# Side-chain replacements in a minibinder against a DUF4062 domain-containing protein

The target is a DUF4062 domain-containing protein from the TACK group, or possibly one domain of it.

Target sequence: MKRVFISGPIQGMESDQSYREVIRSICLRCGFEPVDPWLRERIIYRKGKTEVSSFDFIKRDLEDIERCDILVAYMPRLSAGTCMELFYAKLKGKKTITICKIKDPSPWIIAHSDVIIRDIRDLEKHLNKR

Starting binder, 82 residues: GIEGLVEGVVGTDDKAEGFRYQEQIYRIVLALLDKDYELAIIAFYILALAFVRTYSDSEEDREEAREEMREMAAEWRRAAAS

A model of the two together, with the target as the first chain:
């Protein structure tokens, strides 16, 4: 079973992570195993932001990305963690799909995204494309 | 090095200048990925912060990225000295 890493902003959106549930549901429906680091990290975030840095989460997430076949980046706005995970996945030869709500994404995002879509509901048709 | 590139990104509001500094940081990341992974990852996070500092529409996010870049430049210095 191919694995899909779910990347998206956490800092500043801790109470709005429902996009991950939507992406997980789509992955399962298409026969993919979702890898969602938020399920691991939300317990830590409830203890407070000062105990664990976003950099420590990013290091663990990069290790998980190497074990996945596809990365889906949810990008409603720029965040350092999501950008780093997207760039890393592309450098490691993973298929990258970016759900980008930024109107004019920079050349960095374009170069590191194999697929860019605007609507999370369009993800399903791109998960099965080569 | 990285510290000078960080100051370059922090000291400009011009996207073209920011992009040129980001390219130089990216070259450092690529040079280190197979040689010193821990140092490469610090540089890579600095690059991601530089990206937010240069391109984000949120003044708050740009300022947070600036502050975090300075913190990570210090981490870089410590890691590079060990």
């Amino acid at each position: 079973m191919k694995r899909v890493f779910i990347s998206g902003p956490i800092q500043g959106m801790e109470s709005d992570q429902s996009y991950r549930e939507v992406i997980r549901s789509i992955c399962l429906r298409c026969g993919f195993e979702p890898v969602d680091p938020w399920l691991r990290e939300r317990i830590i975030y409830r203890k407070g932001k000062t105990e664990v840095s976003s950099f420590d989460f990013i290091k663990r997430d990069l290790e998980d990305i190497e074990r996945c076949d596809i990365l889906v980046a949810y990008m409603p706005r720029l965040s350092a963690g999501t950008c780093m995970e997207l760039f890393y996945a592309k450098l490691k030869g993973k298929k990258t799909i970016t759900i980008c709500k930024i109107k004019d994404p920079s050349p960095w995002i374009i170069a590191h995204s194999d697929v860019i879509i605007r609507d999370i509901r369009d993800l399903e048709k791109h998960l099965n494309k080569r | 090095g990285i510290e000078g590139l960080v100051e370059g990104v922090v000291g400009t509001d011009d996207k073209a200048e920011g992009f040129r500094y980001q390219e130089q940081i990216y070259r450092i990341v690529l040079a280190l990925l197979d040689k010193d992974y821990e140092l490469a990852i610090i540089a890579f996070y600095i690059l991601a912060l530089a990206f937010v500092r240069t391109y984000s529409d949120s003044e708050e996010d740009r300022e947070e990225a600036r502050e975090e870049m300075r913190e990570m430049a210090a981490e870089w210095r410590r890691a590079a000295a060990s």

The site is largely hydrophobic, running from target F55 across M84, F87 and L91 to W108, with target loop residues R77, L78, S79 and S106 alongside. Binder helix 3 covers most of it, helix 2 meets target L91 and W108, and helix 4 reaches target F55 and R77. All structures and binding outcomes here are computer predictions, not measurements.

## Helix 3 and the loop after it

Binder I42 rests against target F55. With I42W, predicted affinity is essentially unchanged, and the starting design is retained. Tryptophan meets the same partner, so its extra bulk appears to add little. The hydrogen bond from binder Y45 to target S54 and the salt bridge from binder D61 to target R77 are lost.

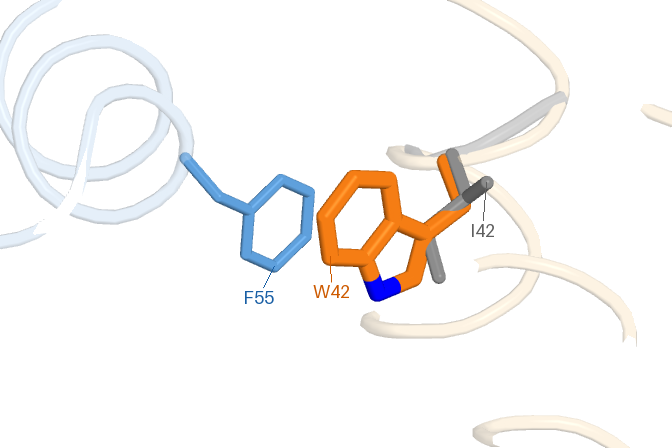
I42W beside target F55, with the old side chain in gray, the new one in orange and target residues in blue. Each close-up shows one of several predicted models, with close polar atoms joined by dashes; only those that persist from model to model count as bonds in the text.

L49Y+S56A replaces a leucine that contacts target A80 and a loop serine that grazes target L78. The modelled interface deteriorates sharply. Both positions keep their partners, but binder V52 leaves target S79, and the polar links to target S54 and R77 disappear. Tyrosine may crowd the helix, or the loop may need serine; the pair does not separate these possibilities.

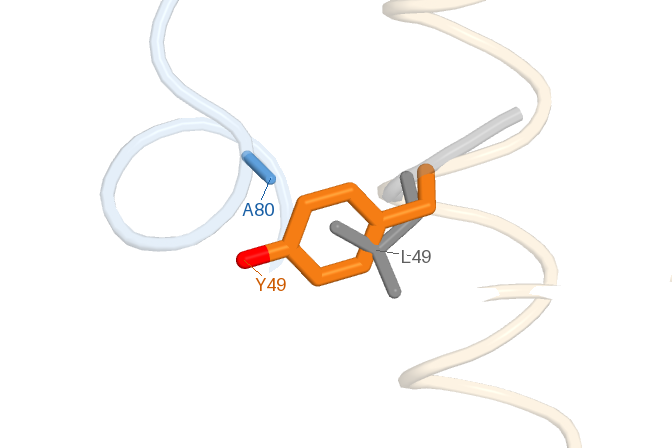
L49Y beside target A80.

## Helix 2

F19Y+Y26M alters two aromatic residues lying against target W108, of which binder Y26 also reaches target L91. The pair is predicted to be advantageous and becomes the best design so far. Both new side chains contact target W108, although the contact between position 26 and target L91 is absent here, as is the hydrogen bond to target S54. Flexible methionine may fit the indole ring more comfortably, but neither replacement is tested alone.

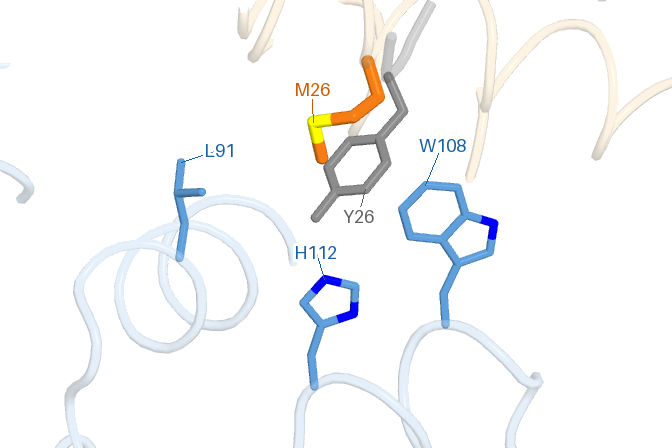
Y26M with target L91, W108 and H112.

## The edges of the interface

In L49F+E68L, the original leucine touches target A80, while the helix 4 glutamate has no consistent partner. Predicted affinity falls steeply. The binder cannot be placed reliably, so no new contacts can be described. Both variants with an aromatic residue at position 49 fare badly, suggesting limited room, though each includes a second replacement.

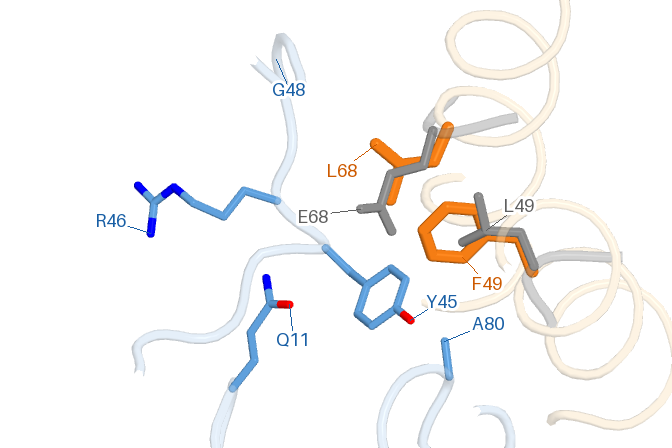
L49F+E68L with target Q11, Y45, R46, G48 and A80.

E23Q+E38F removes two negative charges: binder E23 brushes target W108, and binder E38 forms a salt bridge with target K59. This variant is predicted to be severely damaging. Glutamine preserves the glancing contact, whereas phenylalanine finds no stable partner. Loss of the charge pair is a plausible cause, but it is not isolated.

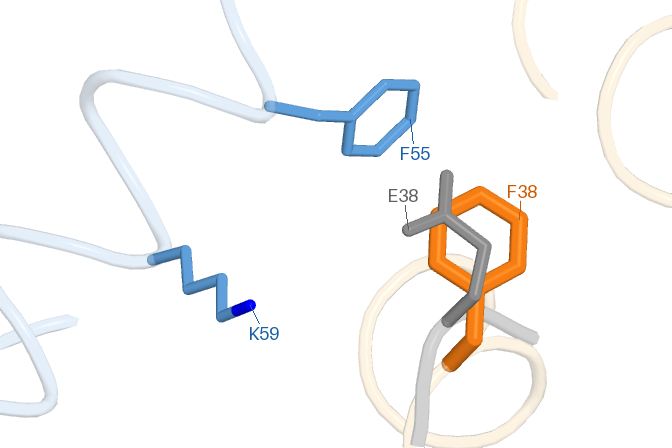
E38F with target F55 and K59.

S56V changes only the loop serine that lightly touches target L78. The modelled interface deteriorates greatly, and the binder's placement becomes uncertain. So slight a contact hardly explains the result. Serine may instead support the turn after helix 3, which would also fit the earlier variant containing S56A.

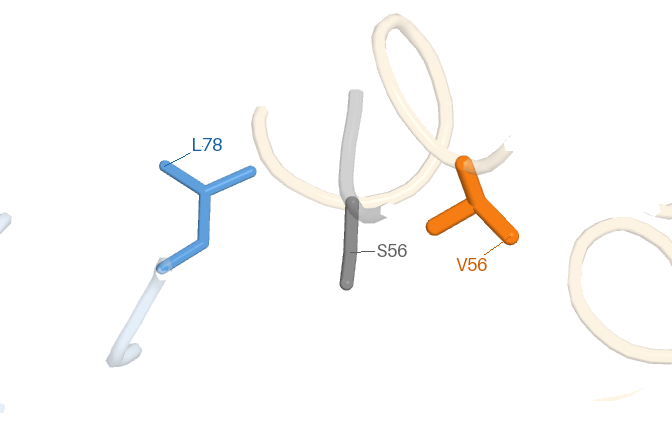
S56V beside target L78.

## The binding face of helix 3

F51V shrinks a side chain that contacts target L78, C83, F87, S106, W108 and I109. Predicted affinity rises, and F51V joins F19Y+Y26M in the best design so far. Valine keeps only target F87 and W108, but binder L47 now meets target W108, binder Y55 reaches target P107, and binder E64 hydrogen-bonds to target Q11. Removing the ring probably lets neighbouring residues settle against the target.

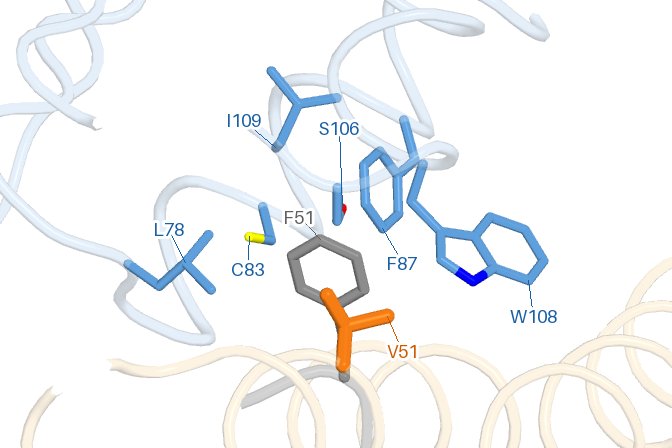
F51V with target L78, C83, F87, S106, W108 and I109.

Binder Y55 lies against target S106 and P107. Y55D is predicted to be tolerated, without a gain, and is not carried forward. Aspartate touches and hydrogen-bonds to target S106 but gives up target P107, while binder Y19 loses target W108. The new polar contact may offset the lost packing.

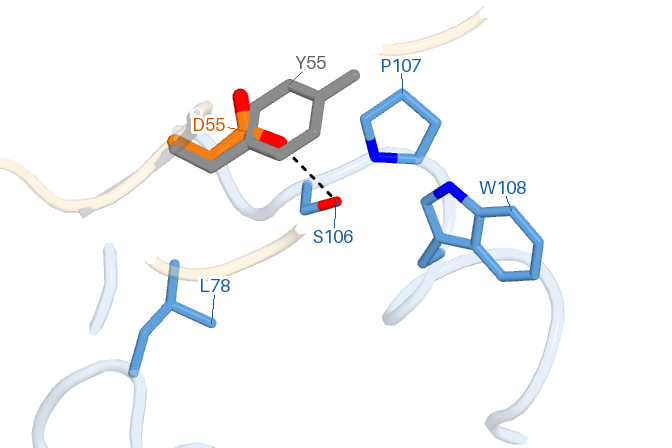
Y55D with target L78, S106, P107 and W108.

Y45F removes the hydroxyl from a residue contacting target F55, I58, A80 and M84. The modelled interface rates about the same, so tyrosine stays. Phenylalanine retains only target A80 and M84, and the hydrogen bond to target Q11 lapses. The retained ring contacts may be the ones that matter most.

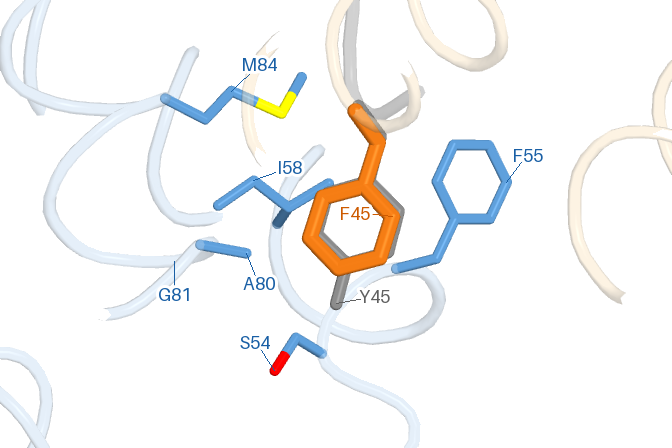
Y45F with target S54, F55, I58, A80, G81 and M84.

V52I adds one carbon to a side chain seated against target L78, S79 and A80. Predicted affinity holds level, and valine is kept. Isoleucine has the same partners, but binder A48 loses target M84, and the polar links to target R77 and Q11 vanish. The extra volume seems to be absorbed by small shifts elsewhere.

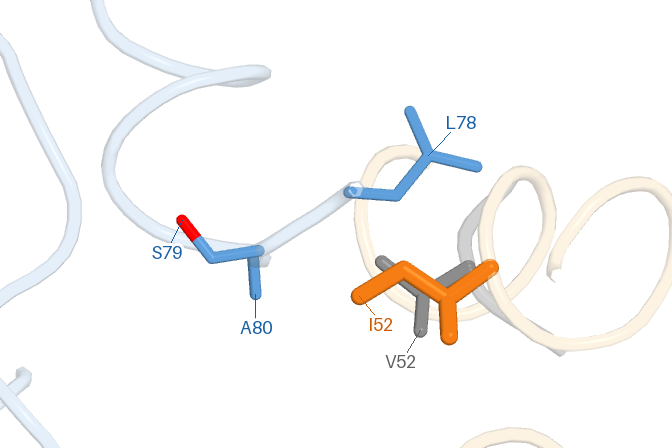
V52I with target L78, S79 and A80.

Binder I41 touches target F55, L62 and M84. I41M makes little difference to predicted affinity and is set aside. Methionine keeps target F55 and trades the other two for target Y88, suggesting that this patch accepts more than one hydrophobic shape.

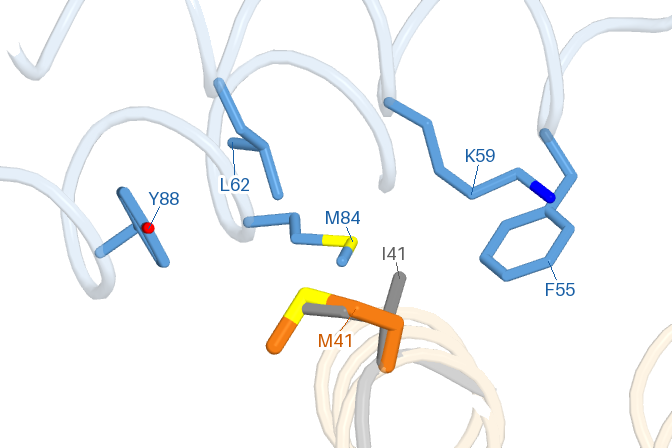
I41M with target F55, K59, L62, M84 and Y88.

A48I enlarges the alanine facing target A80 and M84. A large fall in predicted affinity follows. Isoleucine adds target C83 and F87 to its partners, but binder L30, I41 and L49 lose target L91, M84 and A80, respectively. The branched side chain probably acts as a wedge, gaining local contacts while holding the surrounding surfaces apart.

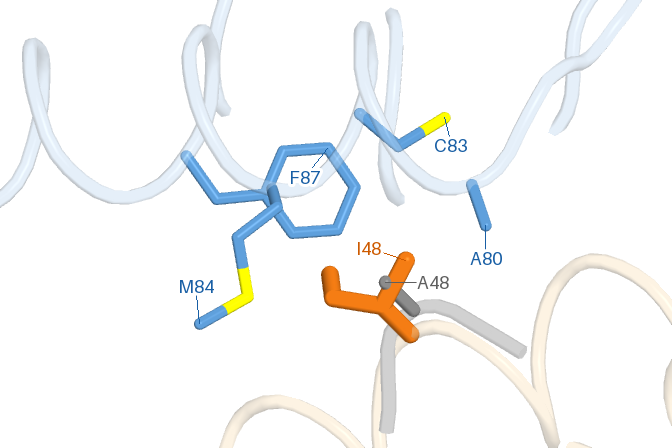
A48I with target A80, C83, M84 and F87.

## Around target W108 and L91

E23I puts a hydrophobic residue in place of the glutamate that skims target W108. The replacement is predicted to be tolerated but brings no advantage, and glutamate remains. Isoleucine lies more fully against the tryptophan, which may already be adequately covered by other binder residues.

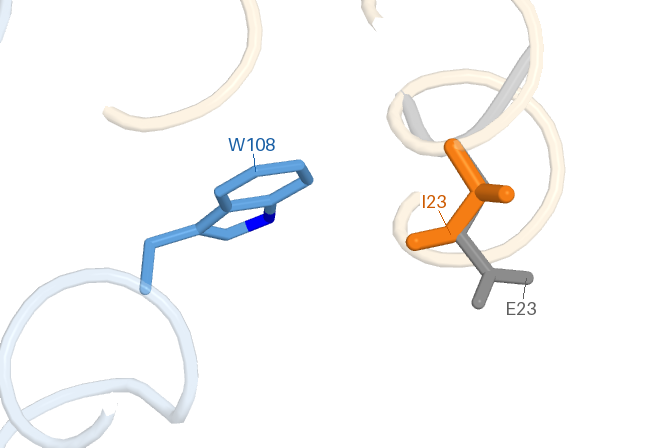
E23I beside target W108.

In the best design so far, binder M26 contacts target L91 and W108, and binder F44 spans target M84, F87, Y88 and L91. M26L+F44I leaves predicted affinity about where it was and is not adopted. Leucine keeps both partners, while isoleucine keeps only target M84. Binder E23, Y37 and L47 gain packing against target W108, Y88 and F87, respectively, whereas binder L30, I41 and V52 lose target L91, M84 and L78. These shifts may roughly cancel.

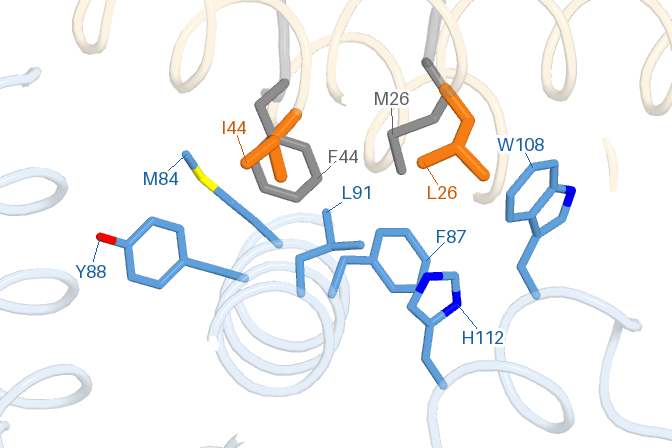
M26L+F44I with target M84, F87, Y88, L91, W108 and H112.

Y19F+Y55D replaces two tyrosines, the first against target P107 and W108, the second against target S106 and P107. The modelled interface neither improves nor deteriorates appreciably, so both tyrosines stay. Phenylalanine keeps the same partners, and aspartate again hydrogen-bonds to target S106. Since Y55D alone is also neutral, the hydroxyl at position 19 appears dispensable, which points indirectly to Y26M as the source of the earlier helix 2 gain.

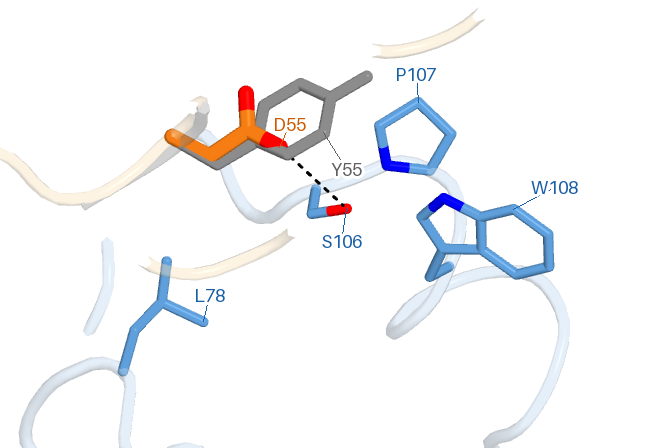
Y55D with target L78, S106, P107 and W108.

Q22E introduces a charge at a glutamine that both lies against and hydrogen-bonds to target W108. Predicted affinity is steady, and glutamine is retained. Glutamate preserves both interactions, presumably because either side chain can accept a hydrogen bond from the indole NH.

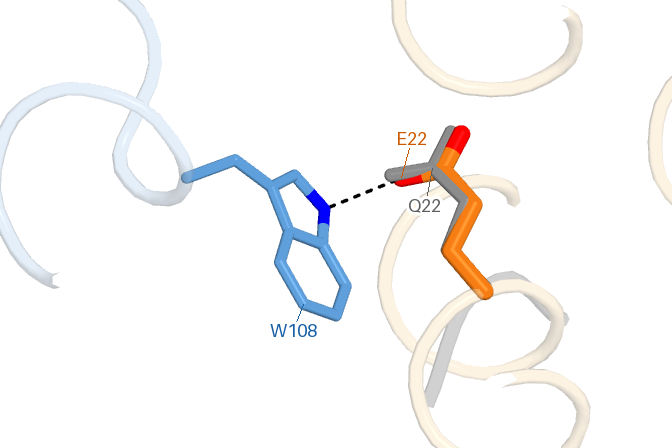
Q22E beside target W108.

## The whole interface

The best design overall is F19Y+Y26M+F51V. Its interface is modelled with confidence, and its predicted binding is far better than that of the starting design.

Final binder sequence: GIEGLVEGVVGTDDKAEGYRYQEQIMRIVLALLDKDYELAIIAFYILALAVVRTYSDSEEDREEAREEMREMAAEWRRAAAS

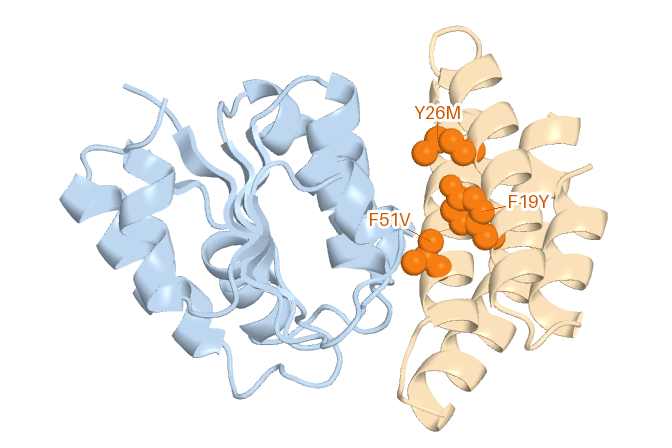
The final complex, with the target in pale blue, the binder in pale orange and side chains that differ from the start as orange spheres.

The predictions favor a hydrophobic helix 3 whose side chains are sized to the target surface. Binder positions 41, 42, 44 and 45 cover the patch around target F55 and M84, and each tolerates the alternative nonpolar residue tried. Smaller side chains are preferred further along: alanine over isoleucine at 48 and valine over phenylalanine at 51, with valine or isoleucine acceptable at 52. Around target W108, the favored binder has an aromatic ring at 19, a hydrogen-bond acceptor at 22, and methionine or leucine at 26. Binder position 55 can meet target S106 with either tyrosine or aspartate.

The clearest things to avoid are bulk at binder position 48 and valine in place of the loop serine at 56. Paired replacements also argue, less directly, against an aromatic residue at 49 and against removing binder E38 from its salt bridge with target K59. Positions 48 and 51 suggest that a side chain is better judged by how well it lets its neighbours fit than by how much of the target it touches.